Reading Nanobody Mutations Against an IstB-like Domain

The target is an IstB-like ATP-binding domain-containing protein from Lactococcus lactis subsp. cremoris, possibly just one domain of it. Its binding site spans helices, a strand and a loop.

Target sequence: MAFAKEVSEYYYTGGEGNTVVSGPAGTGKSHLAMSILKDCLQHTDLTVIFASWSEVLHLIKDSFDNKDSFYSTEYFMEVFRNTDLLVIDDIGSEKITEWSMSLLTEVLDARTKTIITTNLKSDEIRKKYHNRTYSRLFRGIGKKHSILKILKISVLVNCHSRRKQ

Starting nanobody (VHH): QVQLQESGGGLVQAGGSLRLSCAASGTKFRIFVMGWYRQAPGKERELVASILISGSTKYADSVKGRFTISRDNAKNTVYLQMNSLKPEDTAVYYCAVPDLSGVRPVGPPLYWGQGTQVTVSS

A model of the two together, with the target as the first chain:
């Protein structure tokens, strides 16, 4: 997909800021996000990770009582801090709690660029998340809010970076 | 694919020491955690120690203070220094790393080494 190549190139040439891909279930958001990562991997040796948010939360909760698990909070923070291009897939499908929201904010604070997918519309994101988390989702996007509609998919970008950089 | 080469096991008297090594090869990706598990006869495999790429460590309570895990990130090699060995430490020791090749979900299956026998005689 030409859009996936454009986003991939933006990030692997040094672009910053987050990309939020929003749309109804079954509209190809995860496939678009995966295509971005695959393109990056084809052109670079950068570390790319596709992370299901509900699976991350499940594994961390499991590690609280499972002494034999590698998959602690500290492990995931190291992975996320050191991943060059990260997709956090499908936020908002989990039970949103103070704990999960705080963890998401911490991950976003540790990074300069993250791709996020969600079934939530932009107004639902604003309603369900604290202002701090919402601000972090749209960090580094200062010039304009861009919405790209592909097969009922919206890309929410809070800065003008794609067209000026 | 990731390939793990373990060494350093053997027979040792109680109170003695052994040093295990495990070299990972066949991947261009960073290995964010490496660790050692062990399995004694009739028991389930248990985590002994793990180390993050940052150097942060985790130990089973039964080995804390006696075992030291370390890694050389340039060589993708993890070490387990085992001091003050007890007969209860007798087990097959397995090196383990997550499979993070390519684009992967977080929490992938582990790659396992073949295991190395450690036997501590009284």
């Amino acid at each position: 997909m030409a859009f996936a190549k454009e986003v991939s190139e933006y990030y692997y040439t040094g672009g910053e800021g987050n990309t939020v891909v929003s749309g109804p279930a079954g509209t190809g958001k995860s496939h678009l996000a995966m295509s971005i990562l695959k393109d990056c991997l084809q052109h670079t040796d950068l570390t790319v990770i596709f992370a299901s948010w509900s699976e991350v939360l499940h594994l961390i909760k499991d590690s609280f009582d499972n002494k034999d698990s590698f998959y602690s909070t500290e492990y995931f923070m190291e992975v996320f801090r050191n991943t060059d291009l990260l997709v956090i897939d499908d936020i908002g499908s989990e039970k949103i709690t103070e704990w999960s929201m705080s963890l998401l904010t911490e991950v976003l604070d540790a990074r300069t660029k993250t791709i996020i997918t969600t079934n939530l519309k932009s107004d639902e994101i604003r309603k369900k998340y604290h202002n701090r988390t919402y601000s972090r989702l749209f960090r580094g996007i200062g010039k304009k809010h861009s919405i790209l509609k592909i097969l009922k998919i919206s890309v929410l970008v809070n800065c003008h970076s794609r067209r000026k950089q | 694919q990731v390939q793990l080469q373990e060494s350093g096991g053997g027979l040792v008297q109680a109170g003695g020491s052994l040093r295990l090594s495990c070299a990972a090869s066949g991947t261009k990706f960073r290995i964010f955690v490496m660790g050692w598990y062990r399995q004694a006869p009739g028991k389930e495999r248990e985590l002994v120690a793990s180390i993050l790429i940052s150097g942060s460590t985790k130990y089973a309570d039964s080995v804390k203070g006696r075992f030291t895990i370390s890694r050389d990130n340039a060589k993708n090699t993890v070490y387990l220094q085992m001091n003050s060995l007890k007969p209860e430490d007798t087990a097959v020791y397995y090196c383990a790393v997550p499979d993070l090749s390519g684009v992967r979900p977080v929490g992938p299956p582990l790659y396992w080494g073949q295991g190395t026998q450690v036997t501590v005689s009284s």

Numbering is sequential along each chain, with no antibody scheme applied. At the start, the nanobody's CDR1 lies near target Thr47 and Asn82, CDR2 meets target Glu74 and Glu78, the framework touches the target's Asp68 and Phe70, and CDR3 reaches toward target Met34.

All structures and outcomes here are computed, and none is measured. Each trial mutates the baseline, the best nanobody so far.

Problem: Were the binder to carry Phe29Tyr + Phe32Tyr + Val103Ile + Pro108Phe, how would it fare against the baseline?

Solution: It is predicted to bind better and becomes the baseline. In CDR3, Ile103 keeps valine's contacts with target Met34 and Leu37 and adds Lys38, Leu41, Val48 and Phe50. Phe108 retains a backbone hydrogen bond to target Tyr71 and lays its ring against Tyr71 and Phe76. In CDR1, Tyr29 trades target Leu41 for Thr47 and a hydrogen bond to the Val48 backbone, while Tyr32 leaves target Thr47 and gains Tyr75 and Glu78. Fuller coverage of nonpolar surface may explain the gain, though no mutation is isolated.

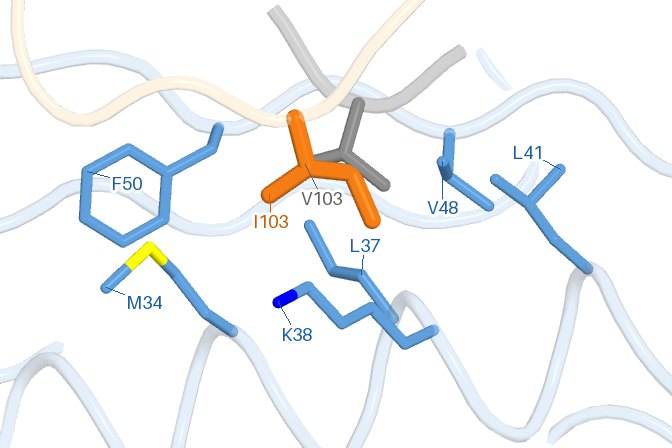
Val103Ile beside target Met34, Leu37, Leu41 and Val48, with the old side chain gray, the new one orange and target residues blue. Dashes in these pictures mark polar contacts in a single prediction; the discussion ignores those that don't recur across predictions.

Problem: What verdict would you give Ser50Phe + Gly107Arg + Phe108Tyr?

Solution: Unfavourable; predicted binding goes down. CDR3's Arg107 forms a salt bridge with target Glu55, which glycine only grazed, and Tyr108 keeps the phenylalanine's contacts. In CDR2, Phe50 meets target Phe70 as serine did, but binder Leu47 loses that ring. Crowding there may outweigh the new salt bridge.

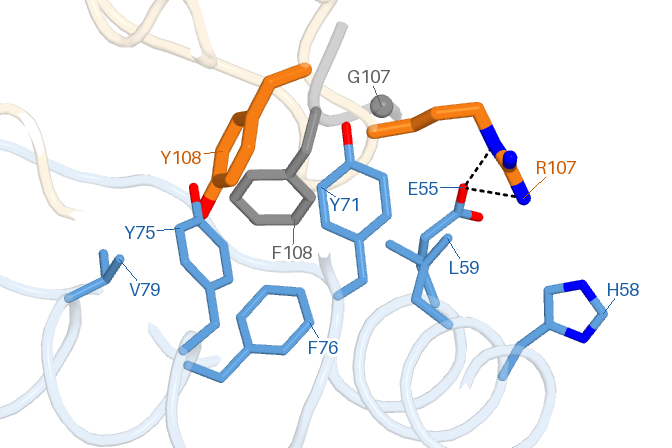
Phe108Tyr and Gly107Arg with target Glu55, Tyr71 and Phe76.

Problem: Is Tyr29Asp + Pro105Val + Phe108Glu likely to strengthen binding?

Solution: No, it probably weakens it. Glu108 gives up both the backbone hydrogen bond and the packing against target Tyr71 and Phe76. Asp29 loses the bond to target Val48 and only brushes Thr47, while CDR3 position 105 stays peripheral. A carboxylate among aromatic rings is a plausible liability.

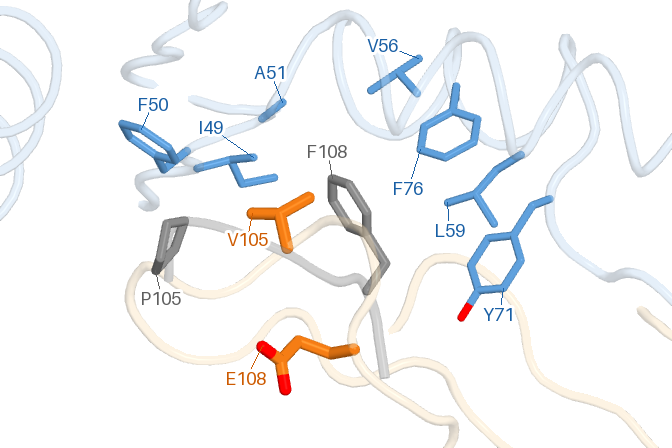
Phe108Glu and Pro105Val with target Phe50, Tyr71 and Phe76.

Problem: Should the Val33Ile + Leu52Ile + Ile53Glu + Val97Pro variant bind worse than the baseline?

Solution: Yes, it is predicted to be far worse, and it docks differently. CDR1 position 33 loses its hold on target Phe70 and Tyr75, and CDR2 position 52 slides from target Glu74 and Tyr75 to Glu78 and Asn82. Glu53 leaves target Glu78, perhaps repelled by the like charge, and CDR3's Pro97 loses valine's faint touch on target Phe70. The changed pose obscures individual effects.

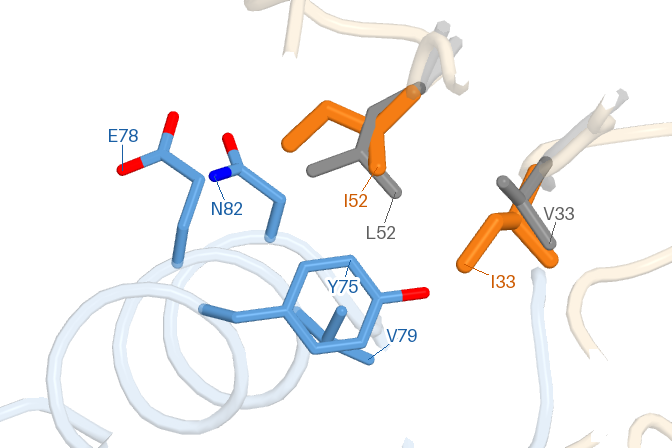
Leu52Ile and Val33Ile near target Tyr75, Glu78, Val79 and Asn82, with the old binder laid onto the new pose.

Problem: How would a binder carrying Lys28Ser + Leu100Val + Phe108Gly fare?

Solution: Likely on par with the baseline, which stays. CDR1's Ser28 drops lysine's contacts with target Asp45, Leu46 and Thr47, and CDR3's Val100 no longer reaches target Val79. Gly108 has no ring but keeps the backbone bond to target Tyr71. A new backbone hydrogen bond between binder Ile103 and target Phe50 may compensate for the losses.

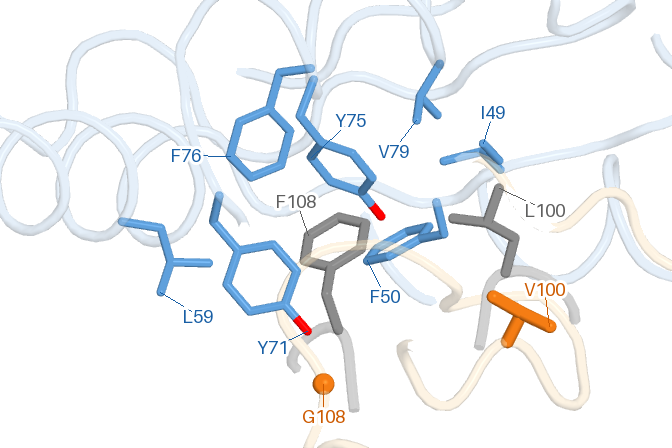
Phe108Gly and Leu100Val with target Tyr71, Phe76 and Val79.

Problem: What is your verdict on Gly35Val + Gly107Lys?

Solution: Unfavourable; expected binding falls. Val35, at the end of CDR1, presses against target Phe70, which glycine hardly met. Lys107 only skims target Glu55, Leu59 and Tyr71. Binder Lys28 and Tyr29 lose their hydrogen bonds to the target backbone, so added bulk beside the Phe70 ring may nudge CDR1 out of place.

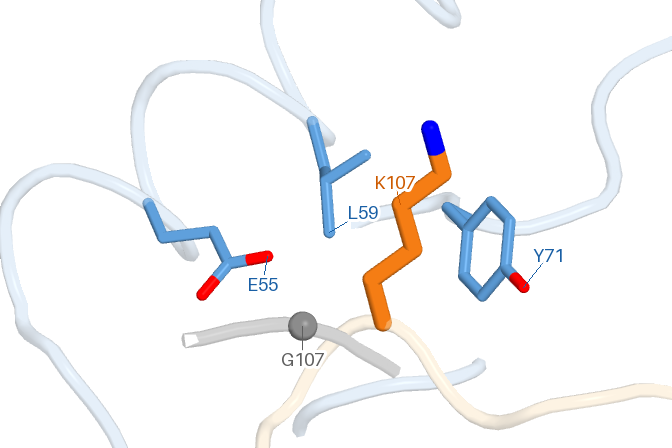
Gly107Lys near target Glu55, Leu59 and Tyr71.

Problem: Is Lys28Thr + Pro98Ala + Pro109Thr likely to improve binding?

Solution: No, it probably weakens it greatly. In CDR3, Pro98 touches target Phe70, Tyr71 and Tyr75, whereas alanine reaches only Tyr71. Thr28 loses lysine's contacts, and position 109 stays at the fringe of target Tyr71. Those lysine contacts also vanished in a neutral trial, so suspicion falls more on underfilling the aromatic cluster or loosening CDR3 by removing prolines.

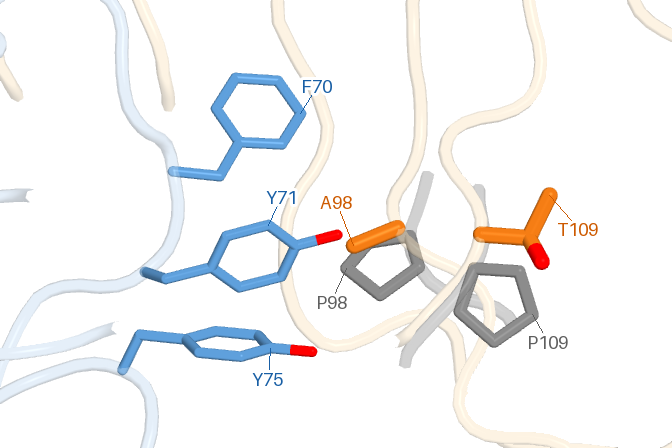
Pro98Ala and Pro109Thr with target Phe70, Tyr71 and Tyr75.

Problem: Would you expect Arg30Leu + Gly35Ser + Ser56Pro + Ile103Tyr to bind worse than the baseline?

Solution: Yes, worse in the prediction. CDR1's Leu30 cannot make arginine's hydrogen bond to target Asn82, and Tyr103 loses target Leu37 and Phe50. Ser35 contacts target Phe70 while binder Leu47 and Ala96 let go of it, again suggesting crowding. CDR2 position 56 remains marginal beside target Glu74.

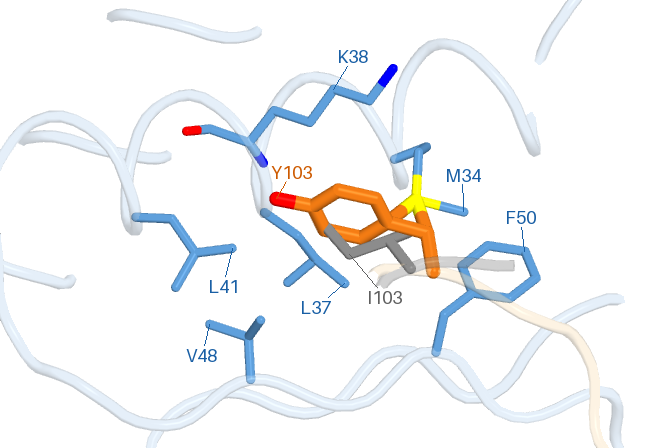
Ile103Tyr among target Met34, Leu37, Lys38, Leu41, Val48 and Phe50.

Problem: Were the binder to carry Tyr32Lys + Ile103Phe, how would it compare?

Solution: Likely far worse than the baseline. Lys32 keeps target Tyr75 and Val79 but loses Glu78 and Asn82. Of isoleucine's partners on the target, Phe103 keeps only Met34 and Phe50. A rigid ring seems to fit this patch less well than a branched aliphatic chain, although either mutation could drive the drop.

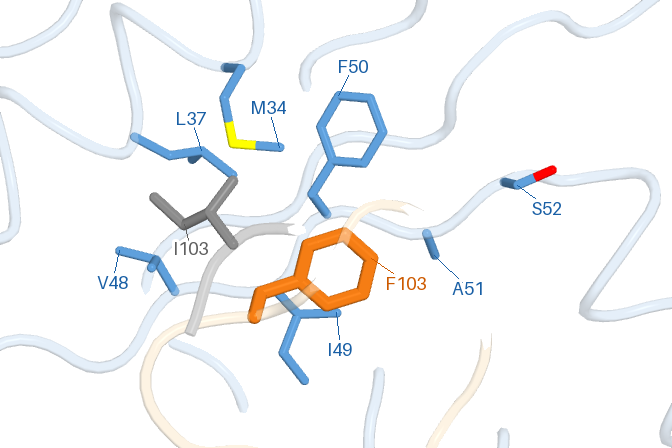
Ile103Phe with target Met34, Leu37, Val48 and Phe50.

Problem: How would you judge Gly107Pro + Pro109Lys?

Solution: Neutral; predicted binding is flat, and the baseline stays. Position 107 exchanges a glancing contact with target Glu55 for one with Phe50, and position 109 still just brushes target Tyr71. Both lie at the interface's edge, which may explain the tolerance.

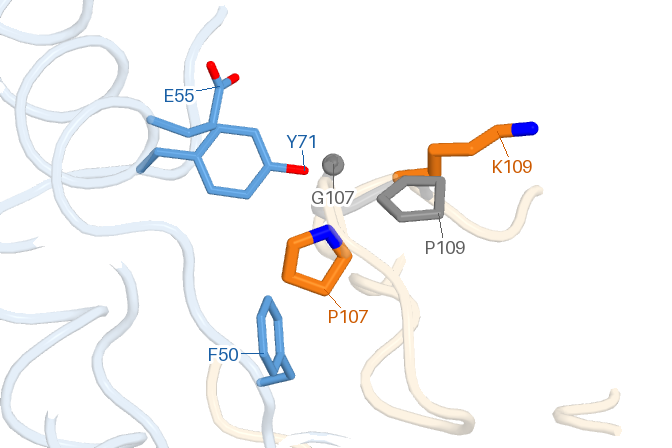
Gly107Pro and Pro109Lys near target Phe50, Glu55 and Tyr71.

Problem: Is Ser54Gly + Ala96Leu likely to strengthen binding?

Solution: No, it probably weakens it sharply. In CDR2, Gly54 lacks the hydroxyl that bonded to target Glu74. Leu96, at the base of CDR3, meets target Phe70 as alanine did, but binder Leu100, Ile103 and Phe108 each lose packing. The larger side chain may displace the loop, compounding the lost hydrogen bond.

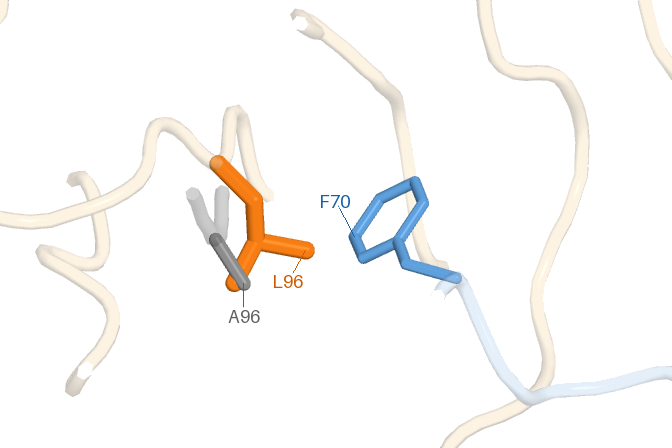
Ala96Leu beside target Phe70.

Problem: Should the Pro98Val + Val106Ala variant bind worse than the baseline?

Solution: No, it should bind better, and it becomes the baseline. Val98 touches target Phe70, Tyr71 and Tyr75 just as proline did, so the ring of proline appears dispensable. Ala106, also in CDR3, gives up a faint contact with target Glu55, and binder Lys28 and Arg30 lose hydrogen bonds. The contacts do not explain the gain.

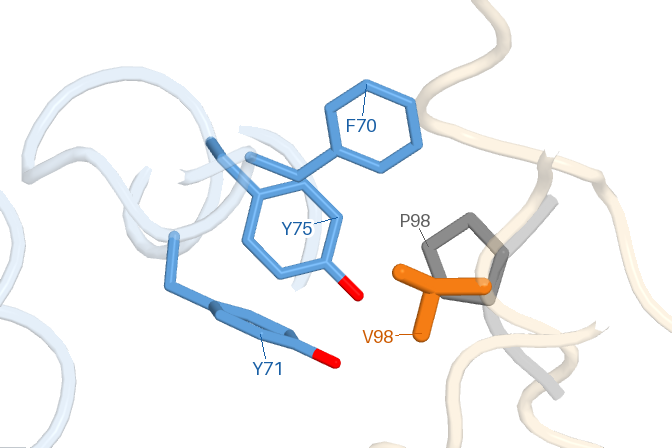
Pro98Val with target Phe70, Tyr71 and Tyr75.

Problem: How would a binder with Gly35Ser + Leu100Arg + Ile103Leu + Arg104Gly fare?

Solution: Likely far worse than the baseline. No reliable pose emerges, so the new contacts are unknown. In the baseline, Gly35 borders target Phe70, Leu100 rests on target Val79, and Ile103 and Arg104 both touch target Met34. Putting charge on a nonpolar contact while reshaping the CDR3 tip may be too disruptive.

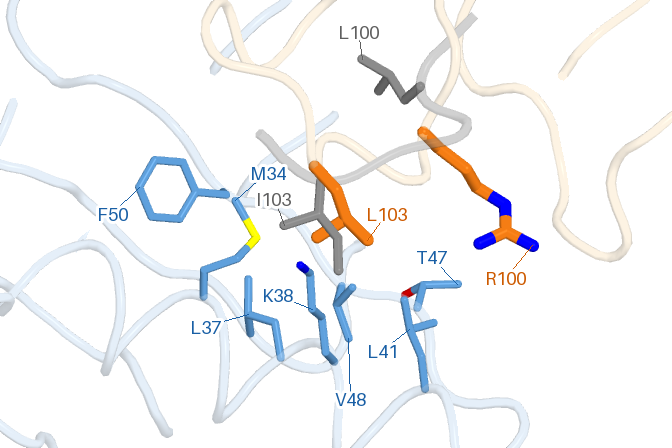
Ile103Leu and Leu100Arg with target Met34, Leu37, Leu41 and Val48.

Problem: What verdict would you give Ser50Tyr + Leu100Tyr + Ile103Tyr + Leu110Tyr?

Solution: Strongly unfavourable; predicted binding drops steeply. The complex cannot be modelled with confidence. The baseline's Ser50 and CDR3 Leu110 flank target Phe70, while its Leu100 and Ile103 cover target Val79 and the Met34 patch. Tyrosines may be too bulky for these spaces, but the blame cannot be divided.

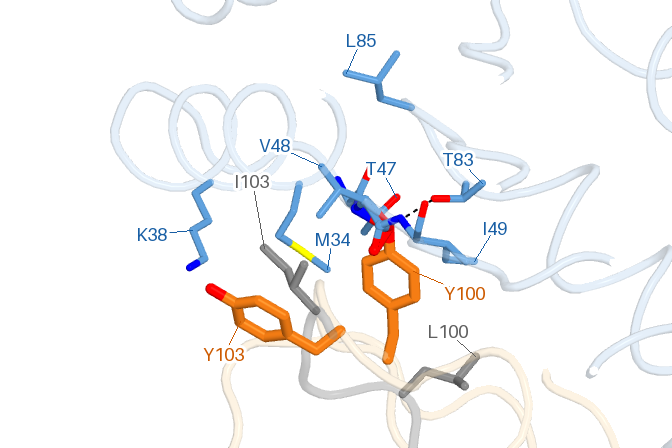
Leu100Tyr and Ile103Tyr with target Met34, Lys38, Val48 and Ile49.

Problem: Is Tyr29Asp + Ser54Thr + Leu110Ile likely to improve binding?

Solution: Yes, likely, and it becomes the baseline. Where serine was only loosely engaged, Thr54 hydrogen-bonds to target Glu74 and leans on Glu78, as suits a side chain with both a hydroxyl and a methyl. Ile110 keeps target Phe70 and adds Tyr71. Asp29 holds target Thr47 but loses the bond to Val48, and binder Glu46 comes near the like-charged target Asp68. Tyr29Asp also appeared in a losing trial, so its own effect is unclear.

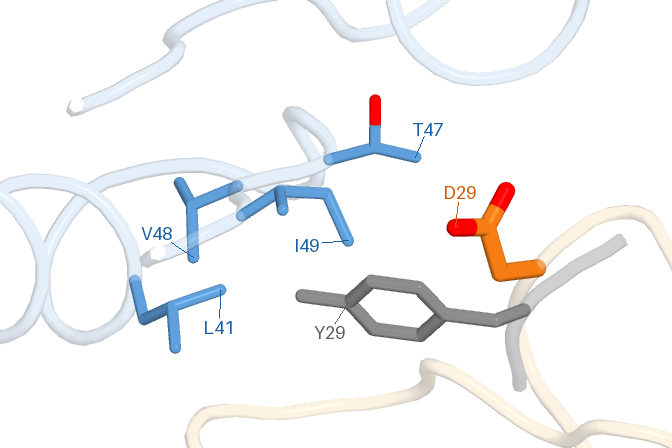
Tyr29Asp near target Leu41, Thr47, Val48 and Ile49.

Problem: Would you expect Thr54Ser + Leu100Val + Ile110Pro to bind worse than the baseline?

Solution: Yes, far worse in the prediction. Ser54 bonds to target Glu78 in place of Glu74, and Val100 keeps target Ile49 but loses Val79. Pro110 retreats from target Phe70 and Tyr71. Ser54 served in earlier baselines and Val100 appeared in a neutral trial, making proline the leading suspect.

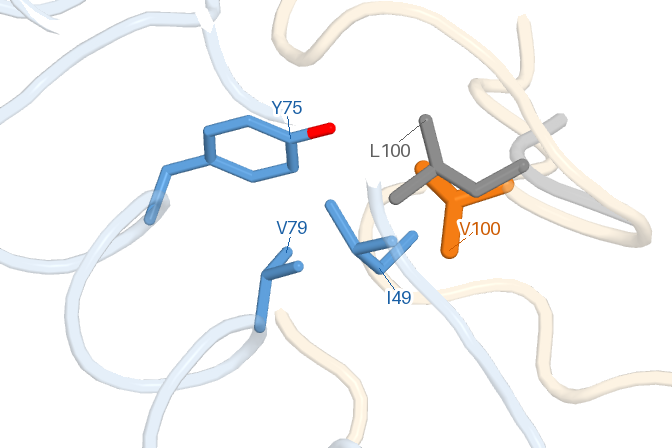
Leu100Val with target Ile49, Tyr75 and Val79.

Problem: Were the binder to carry Asp29Pro + Tyr32Lys + Thr54Arg, how would it fare?

Solution: Likely far worse than the baseline. The prediction settles on no dependable pose. The mutations replace Asp29 against target Thr47, Tyr32 along the target helix from Tyr75 to Asn82, and Thr54 at target Glu74. Positive charges might seem to suit the target's nearby glutamates, but they apparently cannot make up for the lost fit.

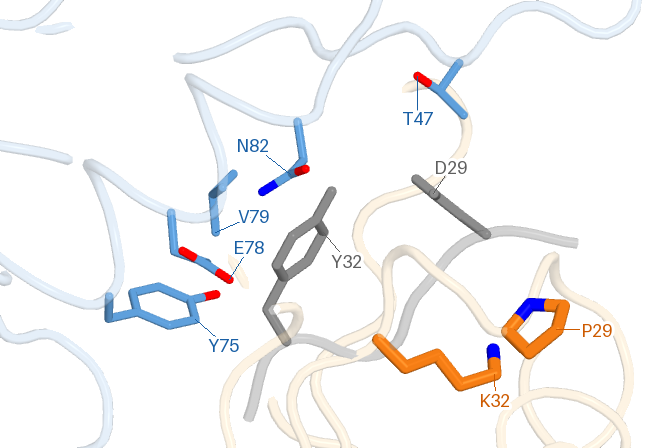
Tyr32Lys and Asp29Pro with target Thr47, Tyr75, Glu78, Val79 and Asn82.

The best design overall is the baseline set by Tyr29Asp + Ser54Thr + Leu110Ile. It has a confidently modelled interface and is predicted to bind far better than the start, from which it differs by Phe29Asp + Phe32Tyr + Ser54Thr + Pro98Val + Val103Ile + Val106Ala + Pro108Phe + Leu110Ile.

Final sequence: QVQLQESGGGLVQAGGSLRLSCAASGTKDRIYVMGWYRQAPGKERELVASILITGSTKYADSVKGRFTISRDNAKNTVYLQMNSLKPEDTAVYYCAVVDLSGIRPAGFPIYWGQGTQVTVSS

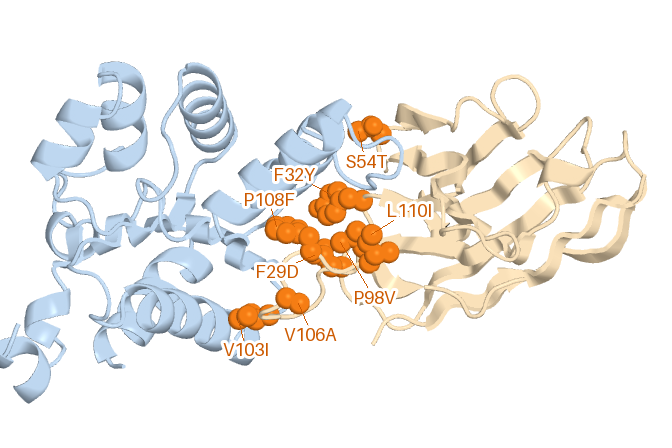
The whole final complex, with the target pale blue, the binder pale orange and side chains that differ from the start as orange spheres.

The predictions favour a close, mostly nonpolar fit around target Phe70, Tyr71 and Tyr75. The binder supplies it with Val33, Tyr37, Leu47, Leu52, Val98 and Ile110, alongside small residues at Gly35, Ser50 and Ala96. They also favour binder Ile103 on the target's Met34, Leu37, Leu41 and Val48 patch, Tyr32 along the target helix from Tyr75 to Asn82, and a small hydroxyl side chain, Thr54, at target Glu74. Binder Phe108 fills a hydrophobic site around target Phe76 and bonds through its backbone to Tyr71, although a variant with glycine there holds level.

The predictions disfavour designs that enlarge binder positions 35, 50 or 96, or that carry an aromatic ring at 103, lysine at 32, glutamate at 108, alanine at 98 or proline at 110. Every trial combines mutations, so these preferences are inferences about each position.